# Nanobody variants against an HTH cro/C1-type domain-containing protein

Target, a bacterial HTH cro/C1-type domain-containing protein: MSEILREEFMAPLKISAYFLAKRIGVPTSRIQDILHDRRQVTIDTSIRLGRFFGVSERYFLNLQNDIDIRNAKQRKGKEYQRIQKYDSA

Starting nanobody, numbered sequentially along its chain: QVQLQESGGGLVQPGGSLRLSCAASGFTFSKAVMSWVRQAPGEGREWVSSIYRKVKYLYYDDSVKGRFTIARDNVKNTLYLLMDSLKSDDTAVYYCTTRTLSPETGEVGQVWGQGTQVTVSS

In silico complex, binder last:
């Protein structure tokens, strides 16, 4: 997710983490931590980024979740596949 | 002038397929983030899929995963959305869109096509 935010949204507009943070009303450290994979995008941050970049409010949260699911399956796919569905009567 | 023109919409039965096209001009297509967005009557805009300029990752909304495929042809400057297993909930006007630099103003902005209607009904 951080690569897409950096390379596909911020870099084309030539905006810094400081500028982005100021414009969406969050501390710069929040943006820096997201860009360095130290912090997840929250619902609040996704809404703010969506409004600023002109995409849906859930766009970045959905993007993060999709990427994280793919990564989890790469690491633990066999473990997940061993879990049996609960059969209720 | 940056221009996007969608085509390929129409009326289709549930379970059917359509391929949408978006002809692009006035910008470097291969270096643009391209998206499909849909809007049903009385609804907000829903971001359906995105294809990025540098990152190979393809974004799909959960409602279309496994049924829709986004692709681009950088030779023809055309964006595609292949829609399979269509449902009535997919009925909407589909827009292609990109964020690009306007040559007239020098400002970055979101550019939208005029849209193409997709109607899925029995």
């Amino acid at each position: 997710m951080s690569e897409i935010l950096r390379e596909e949204f911020m870099a084309p507009l030539k905006i810094s983490a400081y500028f982005l943070a100021k414009r969406i009303g969050v501390p710069t450290s929040r943006i820096q931590d997201i860009l360095h994979d130290r912090r997840q995008v929250t619902i609040d941050t996704s809404i703010r980024l969506g409004r600023f970049f002109g995409v849906s409010e859930r766009y970045f949260l959905n993007l993060q979740n999709d990427i994280d699911i793919r990564n989890a399956k790469q690491r633990k796919g066999k473990e997940y596949q061993r879990i049996q569905k609960y059969d209720s009567a | 002038q940056v221009q996007l023109q969608e085509s390929g919409g129409g009326l289709v039965q549930p379970g059917g397929s359509l391929r949408l096209s978006c002809a692009a001009s006035g910008f470097t297509f291969s270096k643009a983030v391209m998206s499909w967005v849909r809007q049903a009557p009385g609804e907000g805009r829903e971001w359906v899929s995105s294809i990025y300029r540098k990152v190979k990752y393809l974004y799909y909304d959960d409602s279309v995963k496994g049924r829709f495929t986004i692709a681009r042809d950088n030779v023809k400057n055309t964006l595609y959305l292949l829609m399979d297993s269509l449902k009535s909930d997919d009925t909407a006007v589909y827009y292609c869109t990109t964020r690009t630099l306007s040559p007239e103003t020098g400002e970055v902005g979101q550019v939208w096509g005029q849209g193409t209607q997709v109607t899925v009904s029995s």

Every structure and effect reported here came from computational prediction of the interface, and none was measured.

## Variant 1: proline in place of Arg99

Proline in place of the binder's Arg99 was likely beneficial for binding, relative to the starting design. This CDR3 arginine had rested against target Phe53, whereas proline made no lasting contact. However, binder Val108 gained contact with target Phe52, and binder Gln110 hydrogen-bonded to the backbone of target Phe53. Removing the long side chain may have let the loop settle closer. This variant became the baseline.

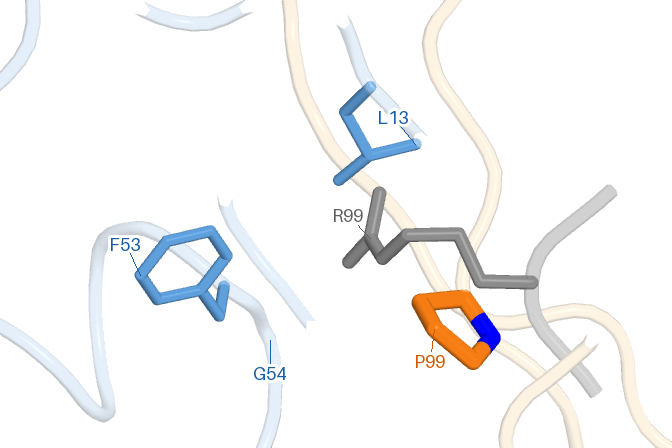
Proline (orange) in place of Arg99 (gray), with target Leu13, Phe53 and Gly54 in blue. In every panel, a dashed line is a polar contact in that particular model; some don't hold up in repeat predictions, and the text doesn't count them.

## Variant 2: tyrosine in place of Thr100

Here was the call for tyrosine in place of Thr100: predicted binding was flat. Both side chains only grazed target Leu13, so the larger ring apparently found no useful surface from this CDR3 position. The baseline stayed.

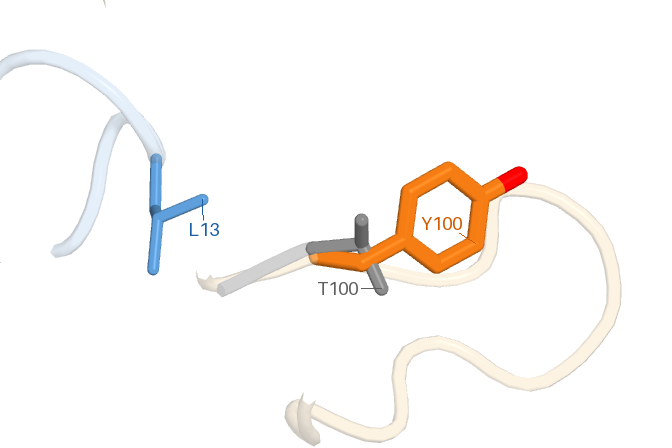
Tyrosine in place of Thr100, with target Leu13.

## Variant 3: isoleucine in place of Tyr59

Entry — isoleucine in place of the binder's Tyr59: a large predicted regression from the baseline. The CDR2 tyrosine had lain against target Tyr59, Asn62 and Leu63. The variant could not be placed reliably, but a short, branched side chain probably could not cover that helix as the ring had. The swap was dropped.

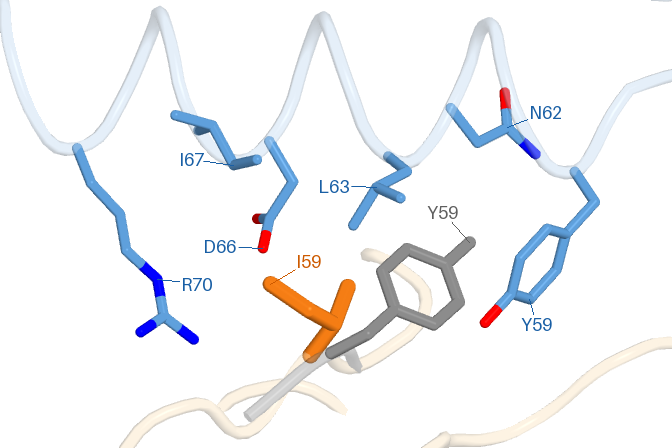
Isoleucine in place of binder Tyr59, laid onto the earlier pose, with target Tyr59, Asn62 and Leu63.

## Variant 4: phenylalanine in place of Tyr52, leucine in place of Tyr57

Phenylalanine in place of Tyr52 with leucine in place of Tyr57, both in CDR2, was likely neutral for binding relative to the baseline. Phenylalanine kept contact with target Ile4 and Glu8 and traded a hydrogen bond to target Tyr59 for contact with Leu63. Leucine retained target Ile67 and Arg70 but lost Ile4, Leu63 and the hydrogen bond to Asp66. Binder Val33 shifted from target Glu8 to Phe9. The pair was not kept.

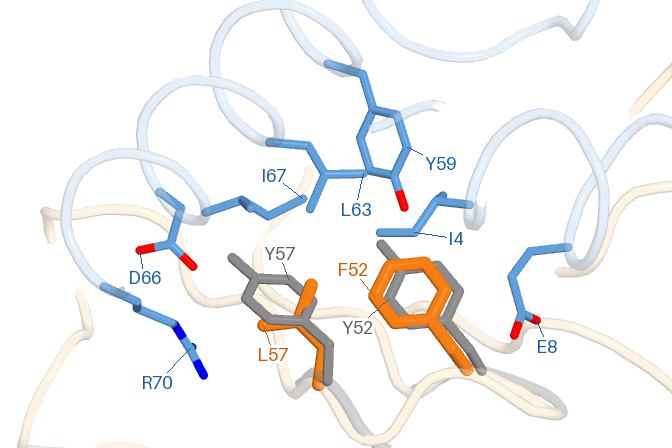
Phenylalanine in place of Tyr52 and leucine in place of Tyr57, with target Ile4, Leu63, Asp66 and Arg70.

## Variant 5: aspartate in place of Leu58, phenylalanine in place of Leu101

The call for aspartate in place of Leu58 with phenylalanine in place of Leu101: modelled binding was flat. In CDR2, position 58 lost its backbone hydrogen bond to target Arg70. In CDR3, phenylalanine kept contact with target Leu13 and also reached Phe19. The loss and gain may have cancelled, or both may have been minor. The baseline stood.

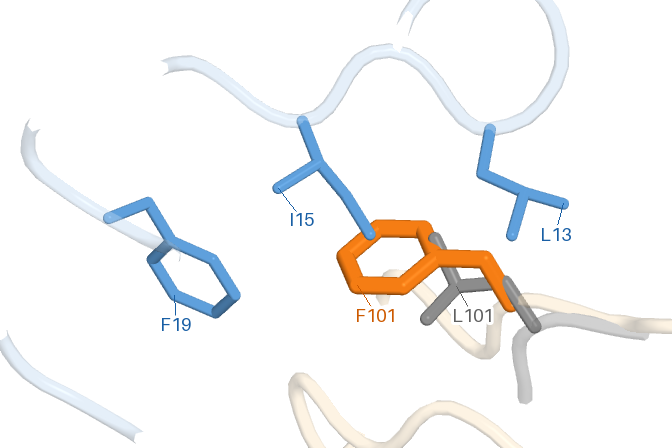
Phenylalanine in place of Leu101, with target Leu13, Ile15 and Phe19.

## Variant 6: phenylalanine in place of Tyr52

Entry — phenylalanine in place of Tyr52, alone: a predicted improvement on the baseline. The ring again stayed against target Ile4 and Glu8, lost the hydrogen bond to target Tyr59 and gained Leu63. Burying a hydroxyl means stripping away its water, a cost that this largely nonpolar site may not have repaid. By comparison, Leu57 had probably offset this gain in variant 4. The swap joined the baseline.

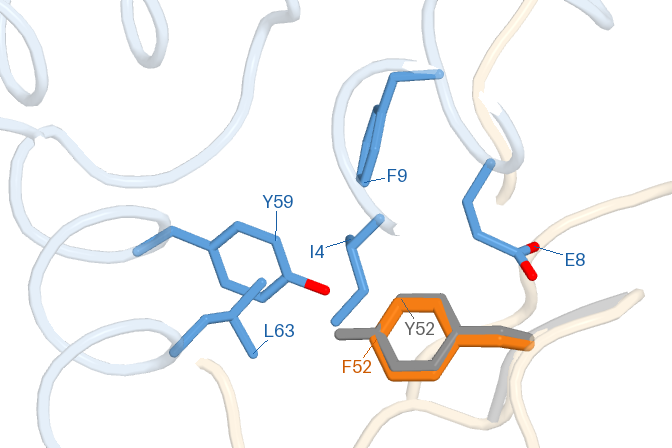
Phenylalanine in place of Tyr52, with target Ile4, Glu8, Tyr59 and Leu63.

## Variant 7: glutamine in place of Tyr57

Glutamine in place of Tyr57 was likely very detrimental to binding, relative to the baseline. Tyrosine had spanned target Ile4, Leu63, Asp66, Ile67 and Arg70, hydrogen-bonding to Asp66. No dependable arrangement emerged for the variant. Since leucine had cost much less here, the loss of nonpolar bulk was a plausible cause. Tyr57 stayed.

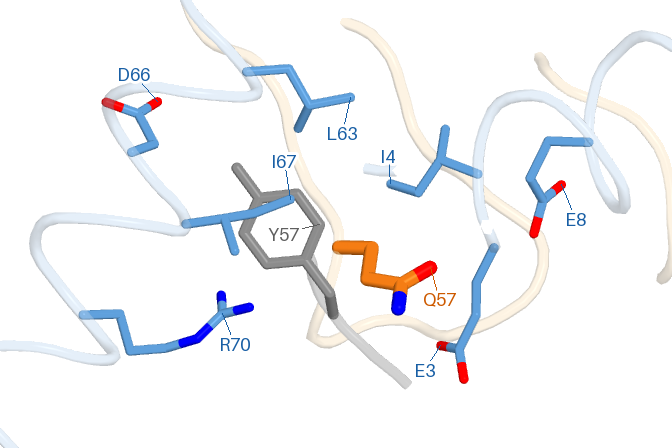
Glutamine in place of Tyr57, with target Ile4, Leu63, Asp66, Ile67 and Arg70.

## Variant 8: tyrosine in place of Val33

Here was the call for tyrosine in place of Val33: predicted binding was sharply down. The CDR1 valine had touched target Glu8, and the variant's placement was too uncertain to assign new contacts. The ring may have been too large for the space. Valine was retained.

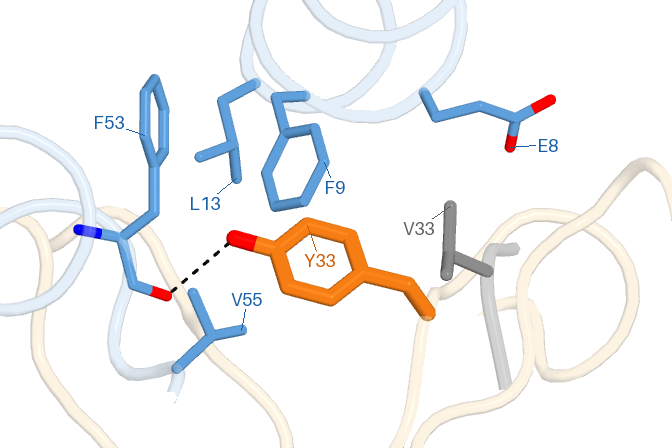
Tyrosine in place of Val33, with target Glu8, Phe9, Leu13 and Phe53.

## Variant 9: histidine in place of Val33, serine in place of Tyr59

Entry — histidine in place of Val33 with serine in place of the binder's Tyr59: a large computed regression from the baseline. The complex had no trustworthy geometry. Histidine might have crowded target Glu8, while serine lacked the ring that had covered target Tyr59, Asn62 and Leu63. Either could have been responsible, and neither was kept.

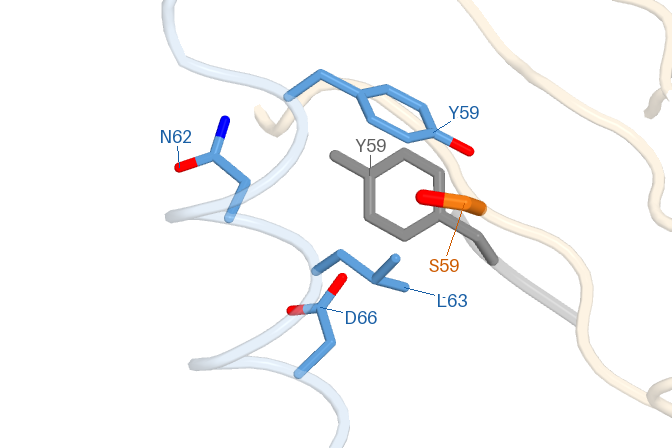
Serine in place of binder Tyr59, with target Tyr59, Asn62, Leu63 and Asp66.

## Variant 10: asparagine in place of Val55

Asparagine in place of the binder's Val55 was likely neutral for binding, relative to the baseline. This CDR2 position lost its packing against target Glu3 and Glu8 but still touched Ile4. Its backbone hydrogen bond to target Glu8 survived, which may explain the tolerance. Elsewhere, the backbone of binder Gly106 gained a hydrogen bond to target Arg23. The baseline was unchanged.

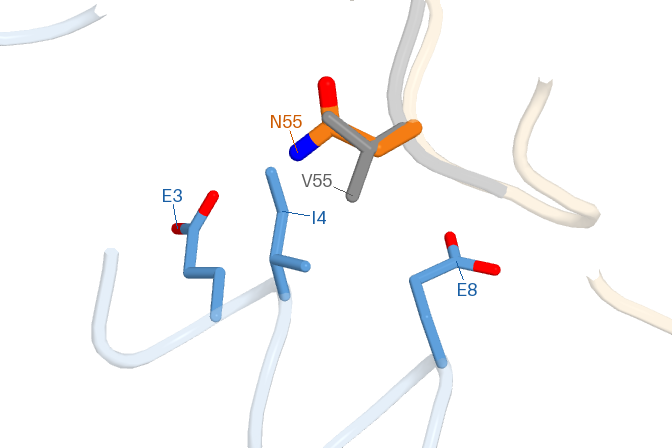
Asparagine in place of binder Val55, with target Glu3, Ile4 and Glu8.

## Variant 11: lysine in place of Phe52

The call for lysine in place of the binder's Phe52: expected binding was far down. The ring had nestled among target Ile4, Glu8 and Leu63, while the variant could not be positioned with confidence. Burying a charge beside those nonpolar side chains probably cost more than the glutamate could repay. Phenylalanine stayed.

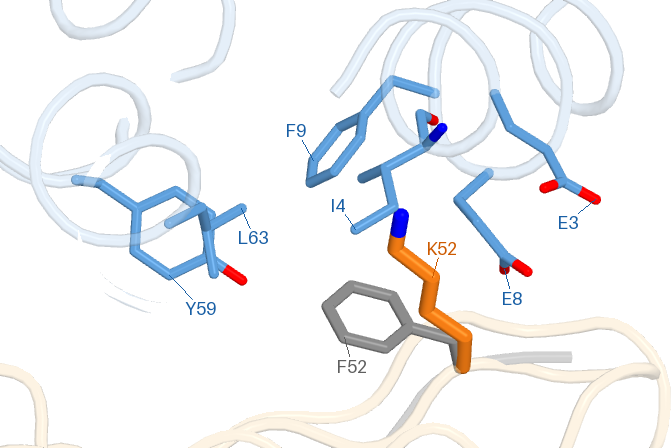
Lysine in place of binder Phe52, laid onto the earlier pose, with target Ile4, Glu8 and Leu63.

## Variant 12: arginine in place of Thr100

Entry — arginine in place of Thr100: no predicted change from the baseline. Like threonine and tyrosine, arginine merely brushed target Leu13, suggesting a peripheral position indifferent to size and charge. The swap was not carried forward.

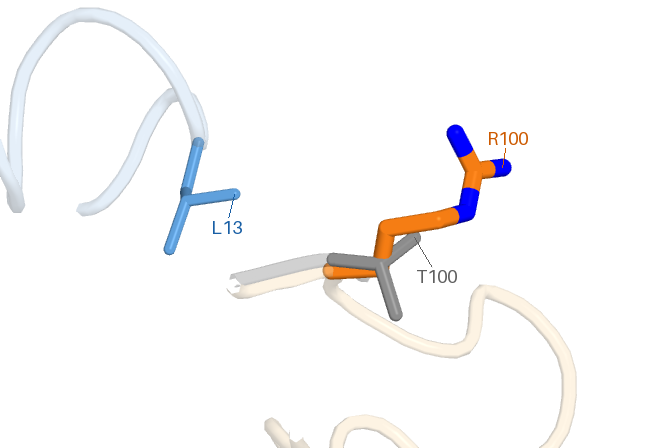
Arginine in place of Thr100, with target Leu13.

## Variant 13: valine in place of Phe29, arginine in place of Leu101

Valine in place of Phe29 with arginine in place of Leu101 was likely highly beneficial for binding, relative to the baseline. Position 29, in CDR1, had no persistent target contact before or after. Leu101 had only skimmed target Leu13 in this baseline, whereas arginine lay against Leu13 and Phe19 and hydrogen-bonded to the target backbone at Leu13 and Lys14. Binder Tyr59 gained contact with target Asp66 and binder Gln110 with target Val55, while binder Val108 lost target Leu13.

Arginine's aliphatic stem can rest on nonpolar groups while its tip donates hydrogen bonds to backbone carbonyls. That offered a plausible explanation, but neither swap was tested alone. Both entered the baseline.

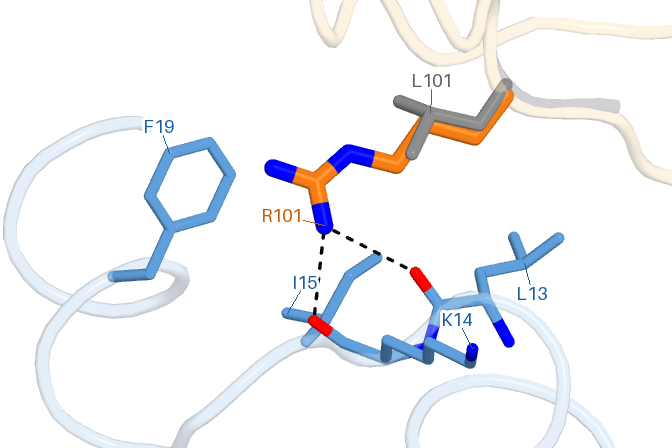
Arginine in place of Leu101, with target Leu13, Lys14, Ile15 and Phe19.

## Variant 14: asparagine in place of Phe52, arginine in place of Lys54

Here was the call for asparagine in place of the binder's Phe52 with arginine in place of Lys54: predicted binding was steeply down. Asparagine kept target Glu8 but lost Ile4 and Leu63. Position 54, also in CDR2, traded a salt bridge with target Glu7 and a backbone hydrogen bond to Glu8 for salt bridges with Glu3 and Glu8.

The binder shifted, and its Trp47 left target Tyr59 and met Gly54. Binder Ser50 lost its hydrogen bond to target Tyr59, and binder Arg53 its salt bridge with target Glu7. Losing the ring may have unseated CDR2, though the swaps were not separated. Both were dropped.

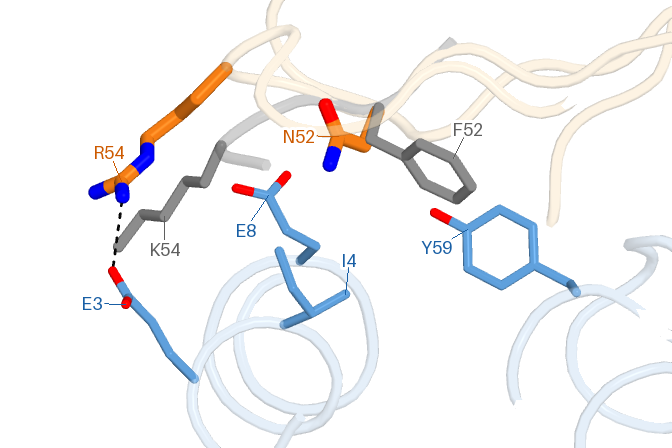
Asparagine in place of binder Phe52 and arginine in place of Lys54, the old binder laid onto the new pose, with target Glu3, Ile4, Glu8 and Tyr59.

## Variant 15: arginine in place of Phe52, tyrosine in place of Leu58

Entry — arginine in place of the binder's Phe52 with tyrosine in place of Leu58: a large modelled regression from the baseline. Arginine formed a salt bridge with target Glu8 and touched target Ile4, Phe9 and Tyr59, but lost Leu63. Position 58 lost its backbone hydrogen bond to target Arg70. Binder Ser35 and Pro99 gained contacts, but Ser50, Arg53 and Lys54 lost polar links to target Tyr59, Glu7 and Glu8, respectively. The new contacts apparently could not compensate for the disturbed CDR2 network, and the baseline stood.

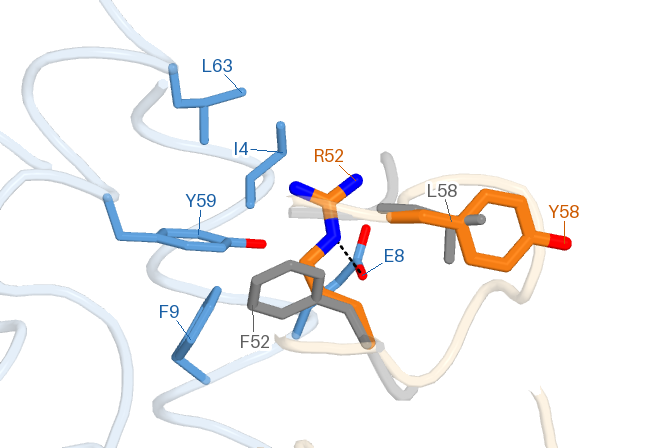
Arginine in place of binder Phe52 and tyrosine in place of Leu58, the old binder laid onto the new pose, with target Ile4, Glu8, Phe9, Tyr59 and Leu63.

## Variant 16: tyrosine in place of Val33, on the later baseline

Tyrosine in place of Val33 was again likely very detrimental to binding. Valine now sat against target Phe9, and tyrosine kept that contact while adding packing and a hydrogen bond with target Tyr59. However, binder Tyr57, Pro99 and Gln110 lost packing against target Asp66, Phe9 and Val55, respectively. As inferred for variant 8, the ring may have been too bulky. Valine stayed.

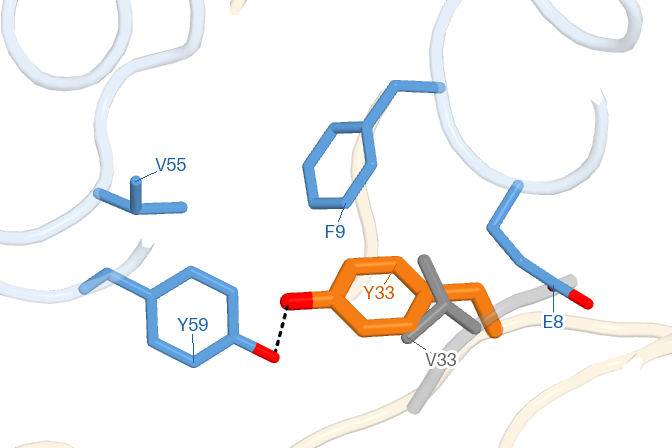
Tyrosine in place of Val33, with target Glu8, Phe9, Val55 and Tyr59.

## Variant 17: glycine in place of Ser35, methionine in place of Arg101

The call for glycine in place of Ser35 with methionine in place of Arg101: predicted binding was far down. Glycine lost the CDR1 serine's faint contact with target Tyr59. Methionine touched target Leu13 and Ile15, but lacked arginine's contact with Phe19 and its hydrogen bonds to the target backbone. Binder Val108 regained target Leu13, while binder Trp47, Arg53 and Pro99 each lost an interaction. The missing hydrogen bonds were one possible cause and glycine's flexibility another. Neither swap was kept.

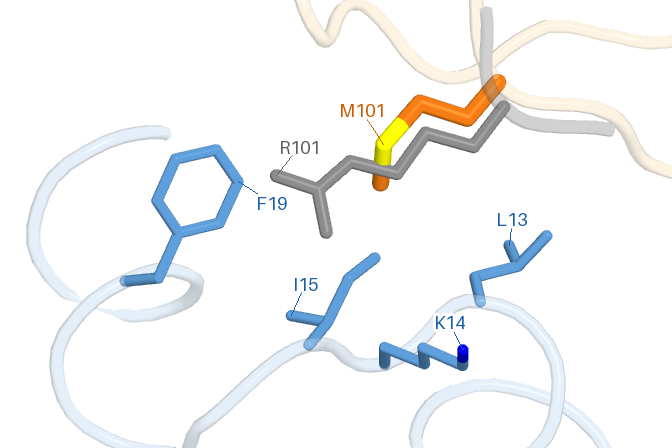
Methionine in place of Arg101, with target Leu13, Lys14, Ile15 and Phe19.

## The final design

The best design was variant 13, predicted to bind far better than the start. It carried valine in place of Phe29, phenylalanine in place of Tyr52, proline in place of Arg99 and arginine in place of Leu101, and its interface was modelled with confidence.

Final sequence: QVQLQESGGGLVQPGGSLRLSCAASGFTVSKAVMSWVRQAPGEGREWVSSIFRKVKYLYYDDSVKGRFTIARDNVKNTLYLLMDSLKSDDTAVYYCTTPTRSPETGEVGQVWGQGTQVTVSS

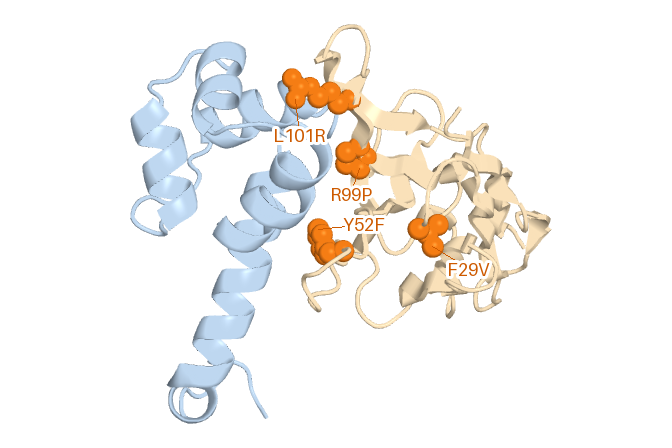
The whole final complex, with the target pale blue, the binder pale orange and the side chains that differ from the start as orange spheres.

## What this target wants from a binder

The predictions favored aromatic CDR2 side chains against the target's helices. Binder position 52 did best as phenylalanine, beside target Ile4, Glu8 and Leu63. Position 57 did best as tyrosine, reaching target Asp66, Ile67 and Arg70, and position 59 as tyrosine, over target Tyr59, Asn62 and Leu63. Around these rings, binder Ser50 hydrogen-bonded to target Tyr59, and binder Arg53, Lys54 and Lys65 complemented the target's acidic Glu7 and Asp66.

In CDR3, the predictions favored proline over arginine at 99, with binder Val108 and Gln110 meeting target Phe52 through Val55. They also favored designs with arginine at 101, donating hydrogen bonds to the target backbone at Leu13 and Lys14, although its contribution was never separated from that of Val29. Binder positions 55 and 100 tolerated the swaps tried.

The predictions argued against bulk at binder position 33, charged or small polar residues at 52, glutamine at 57 and loss of the ring at 59. A new salt bridge or hydrogen bond did not improve predicted binding when established contacts were lost around it.